# Shaping an antibody Fv against an Mrr domain protein

The target is a type IV restriction endonuclease Mrr domain-containing protein from Campylobacterota, possibly just one domain of it. The site is a largely helical surface and its adjoining loops, where hydrophobic side chains lie among charged ones.

Target sequence: MKEIVDFVQEKKLVFKSFRPIEIKSLGSRKKIDIYLAVDLKKYYACIIHIKKKSKILTKEALELMVLHEKLELLNDSKIKKKYIYIQAPLCSKAKALMQENKWMVWHQPILSN

Starting antibody Fv: VH: QVQLQESGPGLVKPSETLSLTCTVSGFFEDVLNKHWVRQAPGKGLEWLGVIEGDGSTNYNTPFTSRLTISVDTSKNQFSLKLSSVTAADTAVYYCARLLILAIDHWGQGTLVTVSS VL: EIVLTQSPDFQSVTPKEKVTITCRASQSVRSFLHWYQQKPDQSPKLLIKHADDLESGIPSRFSGSGSGTDFTLTINSLEAEDAATYYCQQYRSNLWTFGQGTKLEIK

Predicted structure:
């Protein structure tokens, strides 16, 4: 949580609330962080943070976008703002797919030591 | 390009089981929800049920005792079985991938007639 | 079960007119509602997701609005190719339902 909060502040995003969501409540076992936030105008935002060494391909991009839809149903509200912070190698087709679906993609790859 | 194609018998006798298979050509993703929808001649769309990426199913209430939806990922297929059919089950049957993602892909539909 | 009732059932329309189709839910579906178009002898096609999100590749003359129980699909200058049957569909409940459909024909 601390790393994602610092990053969100660096991007000058301001939220009225910002809380983690248990990924198991979305029917997933993925080792990622997902958050529900409310901006100052009371609009919901979904924030996903991924930090791993393996490359993110189109199948995984689809799985991540599914989590947003499950979060909308769990929260019983439209979540119009969609943010993803990726610290992993990222396939260009996967990135394009997420952007076409109105995700704000922040990509900062973790280089191998 | 994803294309969905329904296959199966076009004529089924009353009390028998209607069985259809949807074959997905091109991009097949097991994470996507797979749906069956039908449309009786001259009538509207009726949702039958879904099998989700995790294998869980949800069926429309009138069909809970008669309907089975299943997936064969090795063949890029998902299937519908509707038991104990009557003339009221005569319809065009569509396979579809709806709603979890921006991908809206429907099969062409296949007419199944239930007749003595 | 959430029943969706569309109005009108049928409408004969002139090209370039503005057309409005309504969908009323028997209980609140918040914004969890889609719109589909089905042309004669064709499969349905997704037009609008989540009440007001226009699907990629759909002309901008189509728009959706509403929340709760009352929803509207608008065609803001009808083209001849828009002659079709239109369906709303809710997914707030895990028992998904379609409206009965609204058929548009060109005069």
């Amino acid at each position: 949580m601390k790393e994602i909060v610092d990053f969100v502040q660096e991007k000058k995003l301001v939220f009225k609330s910002f809380r983690p969501i248990e990924i198991k409540s979305l029917g997933s076992r993925k080792k990622i962080d997902i958050y529900l936030a409310v901006d100052l105008k009371k609009y919901y935002a979904c924030i996903i943070h991924i930090k791993k060494k393996s490359k993110i391909l189109t199948k995984e991009a689809l799985e991540l976008m599914v989590l947003h839809e499950k979060l909308e149903l769990l929260n019983d509200s439209k979540i119009k703002k969609k943010y993803i912070y990726i610290q992993a190698p990222l396939c260009s087709k996967a990135k394009a797919l997420m952007q076409e679906n109105k995700w704000m993609v922040w990509h900062q790859p973790i280089l191998s030591n | 390009q994803v294309q969905l194609q329904e296959s199966g018998p076009g004529l089924v006798k009353p009390s028998e089981t209607l069985s259809l298979t949807c074959t997905v050509s091109g991009f097949f993703e097991d994470v996507l929800n797979k749906h069956w929808v039908r449309q009786a001649p001259g009538k509207g769309l009726e949702w039958l049920g879904v099998i989700e990426g995790d294998g869980s199913t949800n069926y429309n209430t009138p069909f809970t005792s008669r309907l089975t939806i299943s997936v064969d990922t090795s063949k890029n297929q998902f299937s519908l079985k509707l038991s104990s059919v009557t003339a009221a089950d005569t319809a065009v049957y569509y396979c579809a991938r709806l709603l979890i993602l921006a991908i809206d892909h429907w099969g062409q539909g296949t007419l199944v007639t239930v007749s003595s | 079960e959430i029943v969706l009732t569309q109005s009108p059932d049928f409408q004969s329309v002139t090209p370039k007119e503005k057309v409005t189709i309504t969908c009323r839910a028997s209980q609140s579906v918040r914004s969890f509602l889609h719109w589909y178009q089905q042309k004669p002898d064709q499969s349905p096609k997704l037009l609008i997701k989540h009440a007001d999100d226009l699907e990629s590749g759909i002309p901008s003359r189509f728009s959706g609005s509403g929340s709760g129980t009352d929803f509207t699909l608008t065609i803001n200058s009808l083209e001849a190719e828009d002659a079709a049957t239109y369906y709303c569909q809710q997914y707030r409940s895990n028992l998904w339902t379609f409206g009965q459909g609204t058929k548009l024909e060109i005069k």

All structures and effects described here come from computation, and none has been confirmed by experiment. Numbering runs sequentially along each chain rather than by an antibody scheme. Antibody residues are marked heavy or light, and each round is compared with the reference, the best design up to that point.

1. What happens with H to D at position 50 of the light chain, in CDR-L2? The histidine hydrogen-bonds to target E72, rests against E72 and K78, and has a backbone hydrogen bond with K78. Computed binding stays about level, and the reference stands. The aspartate gives up target E72 but forms a salt bridge with K78, so gain and loss may cancel.

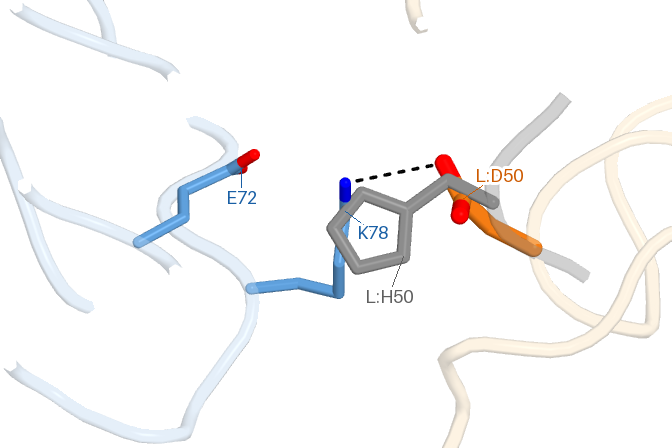
H to D at light position 50, with the old side chain in gray, the new one in orange, and target E72 and K78 in blue. In every panel, a dashed line is a polar contact in that particular model; the text counts only contacts that most of the models share.

2. How about H to Y at light position 50, beside the same target E72 and K78? This replacement is expected to reduce affinity, and the antibody can no longer be placed reliably on the target. Since histidine and aspartate both fit, tyrosine may simply be too large.

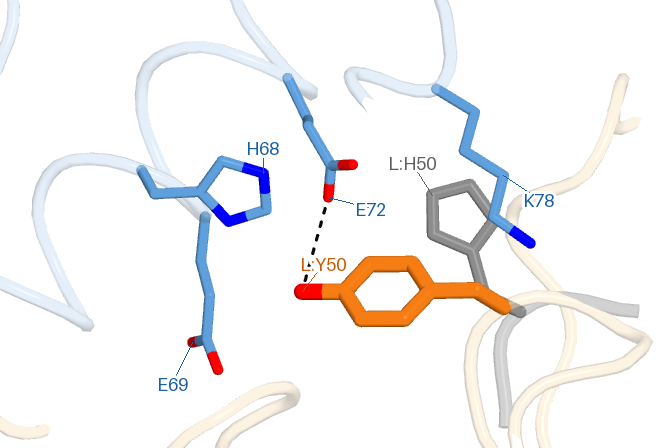
H to Y at light position 50, with target H68, E69, E72 and K78.

3. What if the heavy chain takes E to D at position 29, in CDR-H1, and I to K at position 100, in CDR-H3? The glutamate lies against target K59 and L62, while the isoleucine touches V66 and E69, with a backbone hydrogen bond to the latter. Predicted affinity hardly moves, and neither is kept. The aspartate pairs with target K59 but leaves L62 and sits near the like-charged E63. The lysine still touches target E69 and hydrogen-bonds to N101, losing V66 and the backbone bond. These trades may balance.

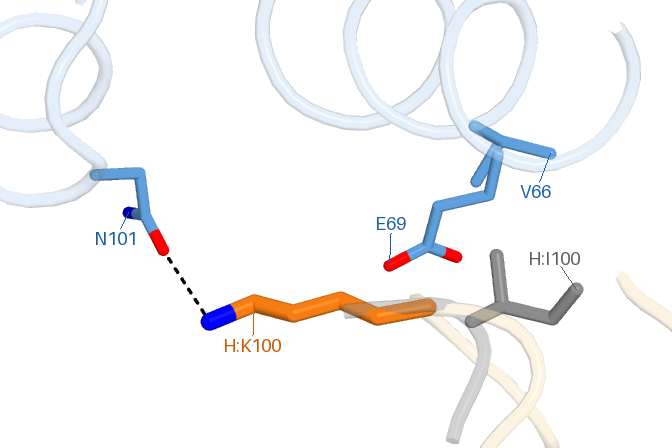
I to K at heavy position 100, with target V66, E69 and N101.

4. What does D to E at heavy position 30 do, where CDR-H1 forms a salt bridge with target K59? The complex is predicted to be about as stable as before, so the aspartate stays. The longer glutamate finds no lasting partner, which suggests that this bridge contributes little.

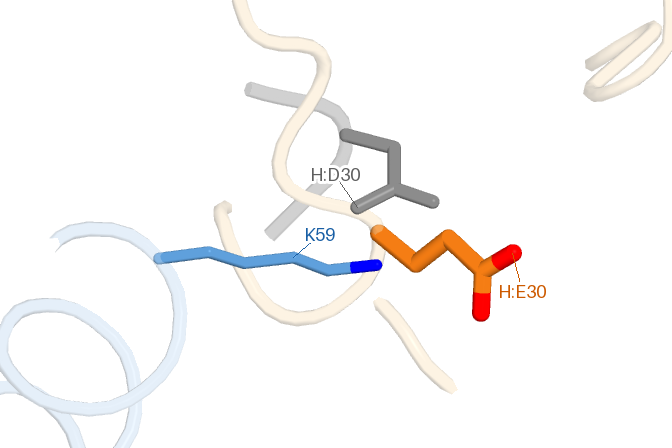
D to E at heavy position 30, with target K59.

5. How does F to H at light position 32 fare? This CDR-L1 phenylalanine nestles against target E72, L73, D76 and S77. Computed binding goes down sharply, and no dependable bound arrangement emerges. A smaller, more polar ring probably cannot supply the same packing.

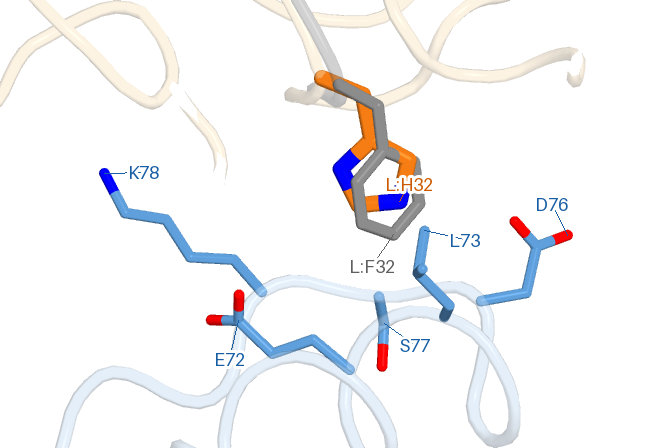
F to H at light position 32, with target E72, L73, D76, S77 and K78.

6. And E to R at heavy position 29, together with F to M at light position 32? The glutamate touches target K59 and L62, and the phenylalanine covers the patch around target L73. The pair is predicted to destabilize the complex greatly, leaving its geometry uncertain. Arginine might repel target K59, and methionine might be a poor substitute for a flat ring, but the effects cannot be separated.

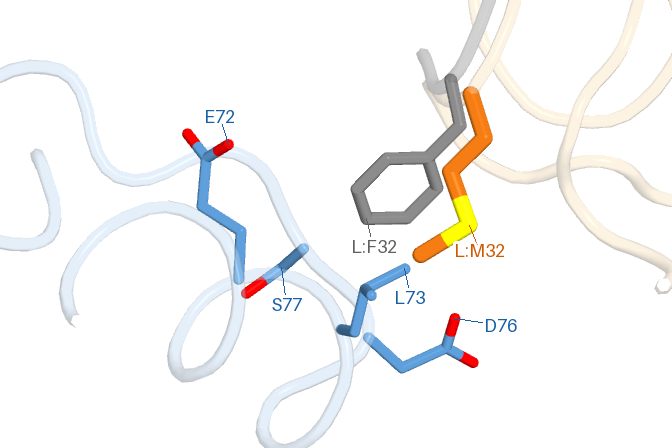
F to M at light position 32, with target E72, L73, D76 and S77.

7. What follows from L to G at heavy position 98, a CDR-H3 residue with no persistent target contact? The replacement is expected to enhance affinity greatly, and this design becomes the reference. The glycine makes no lasting contact either, yet heavy L99 now meets target M65, heavy L101 meets target E72, and light L54 gains a backbone hydrogen bond with target K102. Light F32 lets go of target E72. Removing the side chain plausibly gives the loop room or flexibility to settle against the helix.

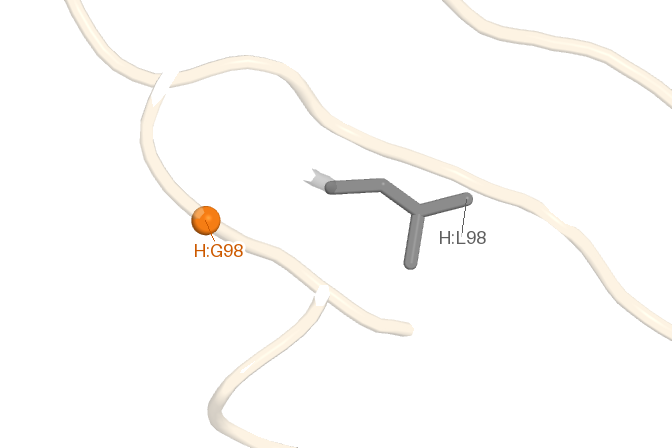
L to G at heavy position 98, with no target residue near enough to show.

8. What comes of S to E at light position 56, where CDR-L2 just grazes target E100 and K102? Computed binding is essentially unchanged, and the reference holds. The glutamate only brushes target K102, apparently too loosely for the opposite charges to help.

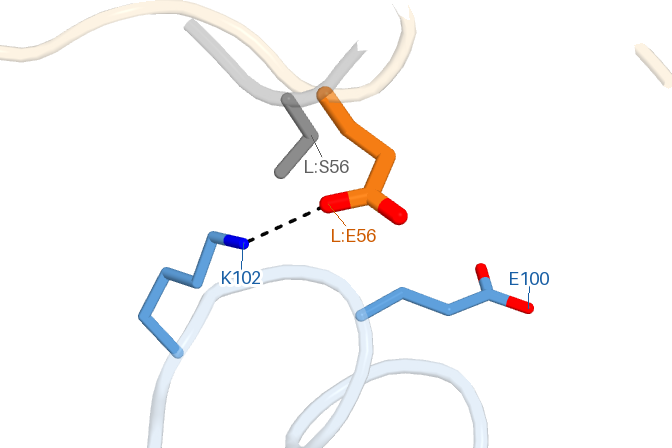
S to E at light position 56, with target E100 and K102.

9. How does the design respond to F to V at heavy position 27, whose CDR-H1 ring leans on target T58 in the reference? Expected affinity is much the same, and the phenylalanine remains. Valine has no regular contact with the target, so the ring's contribution seems small.

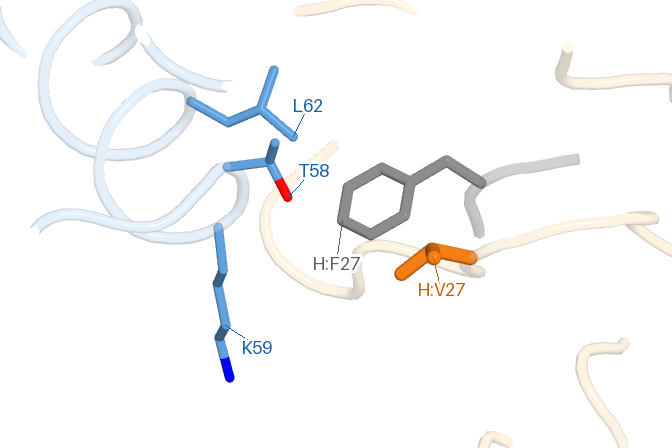
F to V at heavy position 27, with target T58, K59 and L62.

10. What if I to L at heavy position 100 comes with S to D at light position 56? The isoleucine touches target E69 and K70 and has its backbone bond with E69, while the serine skims target E100 and K102. Computed binding goes up, and both enter the reference. Leucine keeps the isoleucine's contacts, and aspartate forms a salt bridge with target K102, although heavy L101 loses target E72 and light L54 loses its bond with target K102. The new bridge is a possible explanation, but neither replacement is tested alone.

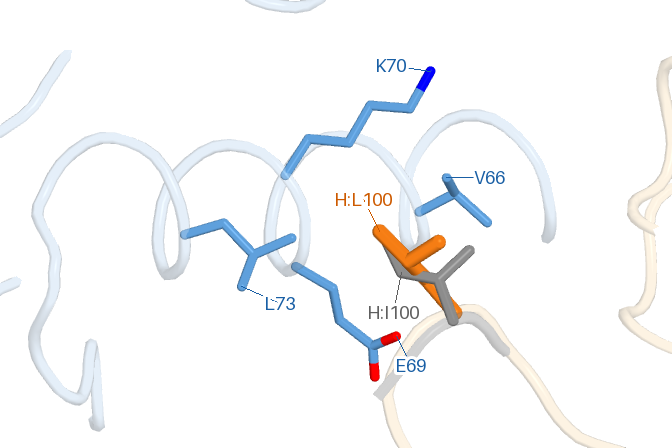
I to L at heavy position 100, with target V66, E69, K70 and L73.

11. What about N to D at heavy position 33, a CDR-H1 residue with no settled partner on the target? This is predicted to destabilize the complex severely. The aspartate also stays out of contact, but CDR-H3 rearranges. Heavy L99 loses target E69, and heavy L100 exchanges its backbone bond with target E69 and its contact with K70 for contacts with target M65 and N101. Light F32 regains target E72. The added charge may disturb the seating of CDR-H3 indirectly.

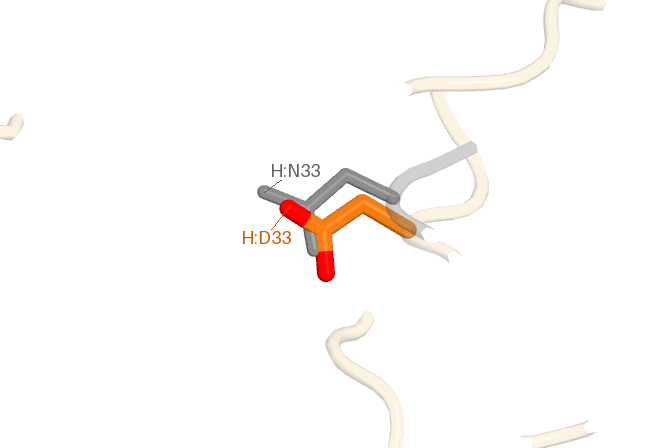
N to D at heavy position 33, with no target residue near enough to show.

12. Where do F to H at position 32 and R to N at position 92, both in the light chain, lead? The phenylalanine lies on target L73, D76 and S77, and the CDR-L3 arginine forms a salt bridge with D76. Together they are expected to reduce affinity greatly. The histidine touches only target E72, the asparagine has no stable partner, and light D56 loses its bridge, though light Y91 reaches target L73. Lost packing and lost charge pairing may both contribute.

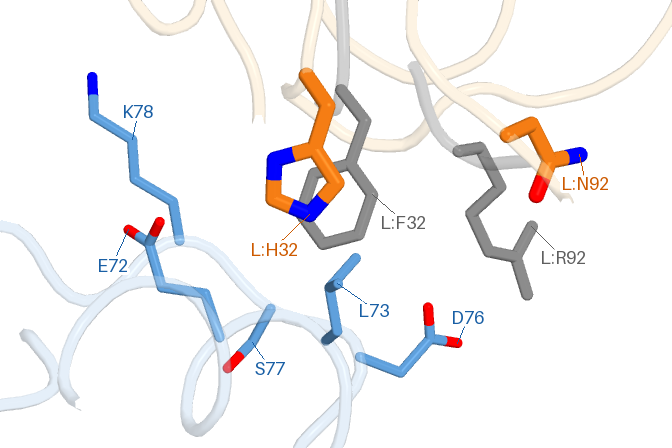
F to H at light position 32 and R to N at light position 92, with target E72, L73, D76, S77 and K78.

13. What is the effect of S to G at light position 93, in CDR-L3, where the serine makes no sustained target contact? It is predicted to stabilize the complex and joins the reference. The glycine merely brushes target L73, but light F32 and light H50 now press against target E72, and light K49, in the framework, forms a salt bridge with target E69. The bridge from light D56 to target K102 disappears. A more pliable loop may let the light chain sit more snugly.

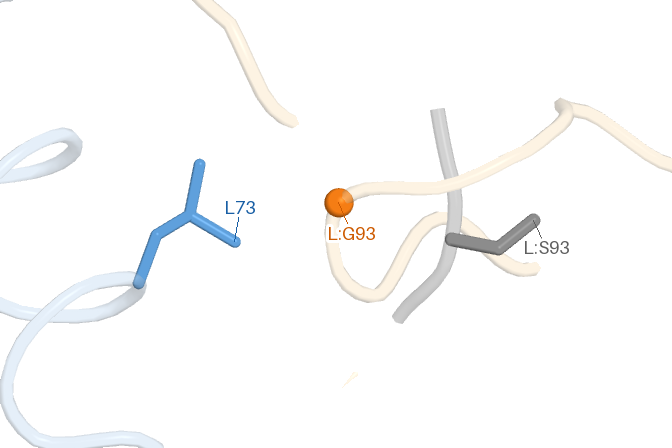
S to G at light position 93, with target L73.

14. How do L to I at heavy position 100 and N to S at light position 94 play out? The leucine contacts target V66, E69 and K70, with the backbone bond to E69, while the CDR-L3 asparagine has no regular partner. Computed binding holds about steady, so neither is adopted. Isoleucine makes the same contacts and serine remains unengaged, while heavy V31 picks up target V66 and light L54 regains its bond with target K102. Either branched hydrophobic side chain seems to suit heavy position 100.

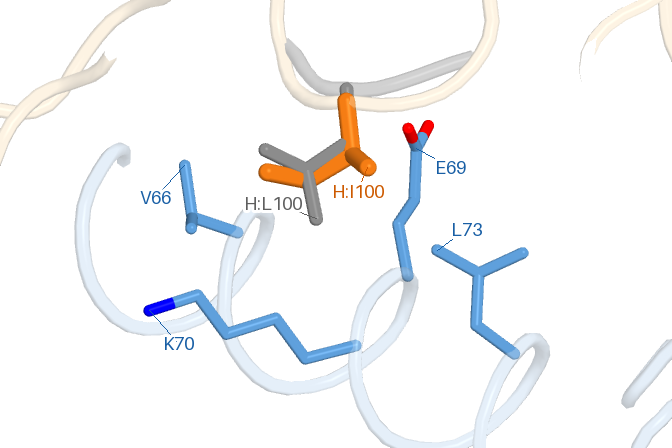
L to I at heavy position 100, with target V66, E69, K70 and L73.

15. What results from E to D at heavy position 29 plus S to D at light position 31? The glutamate rests on target K59 and L62, and the CDR-L1 serine only just reaches target K78. No appreciable change in affinity is predicted, and the reference stays. Light D31 lies against target S77 and K78, hydrogen-bonding to the former and to the backbone of the latter. Heavy D29 keeps the glutamate's contacts but approaches target E63. Repulsion there might offset the new bonds, or both effects might be small.

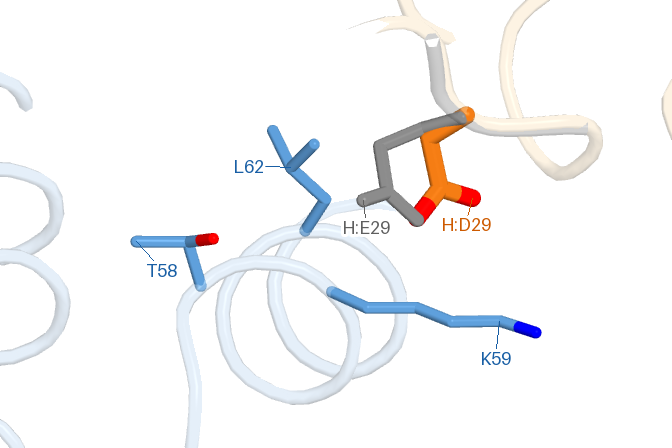
E to D at heavy position 29, with target T58, K59 and L62.

16. What does L to D at heavy position 101 bring? This CDR-H3 leucine sits against target E69 and L73 and has a backbone hydrogen bond with E69. Computed binding goes down steeply, and the prediction offers no trustworthy placement. The likely cause is an acid set beside target E69, along with the loss of hydrophobic cover for L73.

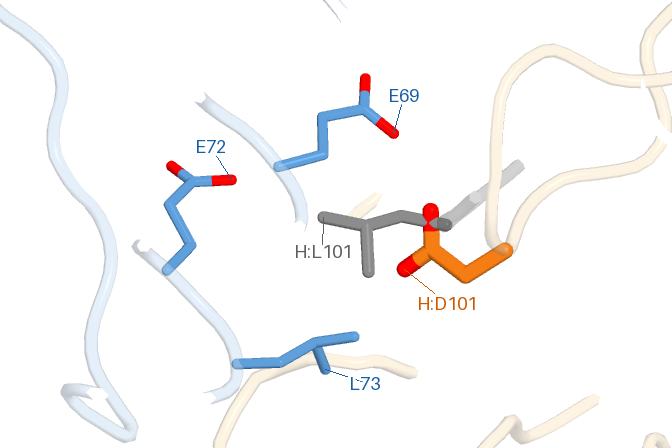
L to D at heavy position 101, with target E69, E72 and L73.

17. What happens with R to M at light position 92, the salt-bridge partner of target D76? The replacement is expected to reduce affinity by a wide margin. Methionine finds no lasting contact, and light R30 loses its hydrogen bond to the backbone of target D76. As asparagine also fails to engage in round 12, the positive charge appears to anchor this loop of the target.

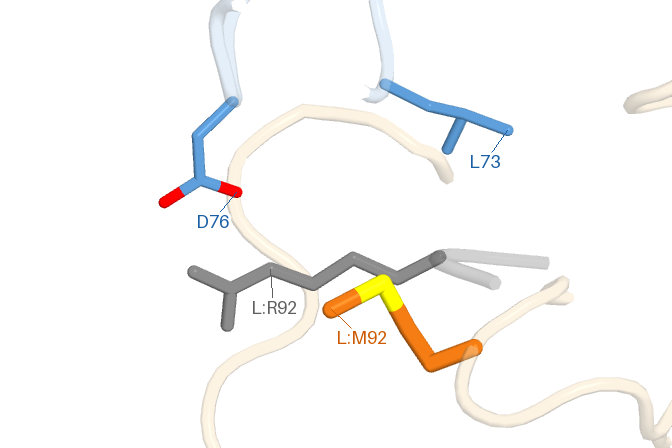
R to M at light position 92, with target L73 and D76.

The best design is the reference from round 13, whose computed binding is far above that of the start and whose interface is confidently predicted. Its heavy chain carries L to G at position 98 and I to L at position 100, and its light chain carries S to D at position 56 and S to G at position 93.

Final antibody Fv: VH: QVQLQESGPGLVKPSETLSLTCTVSGFFEDVLNKHWVRQAPGKGLEWLGVIEGDGSTNYNTPFTSRLTISVDTSKNQFSLKLSSVTAADTAVYYCARGLLLAIDHWGQGTLVTVSS VL: EIVLTQSPDFQSVTPKEKVTITCRASQSVRSFLHWYQQKPDQSPKLLIKHADDLEDGIPSRFSGSGSGTDFTLTINSLEAEDAATYYCQQYRGNLWTFGQGTKLEIK

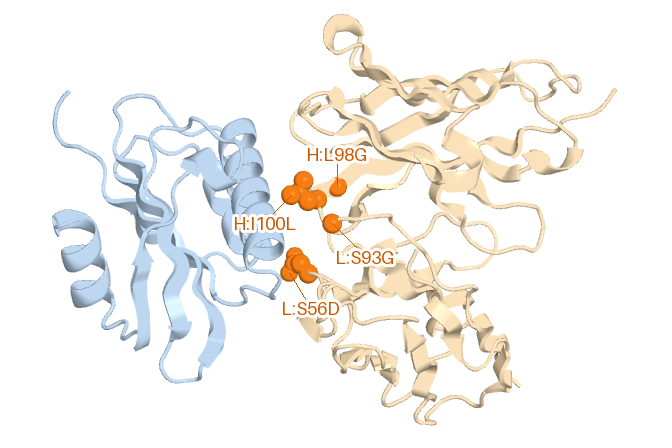
The whole final complex, with the target in pale blue, the antibody in pale orange, and side chains that differ from the start as orange spheres.

What, then, does this target want from a binder? The predictions favor hydrophobic side chains at heavy positions 99 to 101, laid along the target helix from M65 to L73, with backbone hydrogen bonds to target E69. They favor phenylalanine at light position 32, over target L73 and its neighbors, and arginine at light position 92, facing target D76. Glycine is preferred at heavy position 98 and light position 93, probably because it helps other residues settle into contact.

The contacts of heavy positions 27 and 30 seem dispensable, and extra polar contacts near target K78 bring no clear predicted gain. The predictions argue against aspartate at heavy position 33 or 101, tyrosine at light position 50, and giving up either the phenyl ring at light position 32 or the positive charge at light position 92.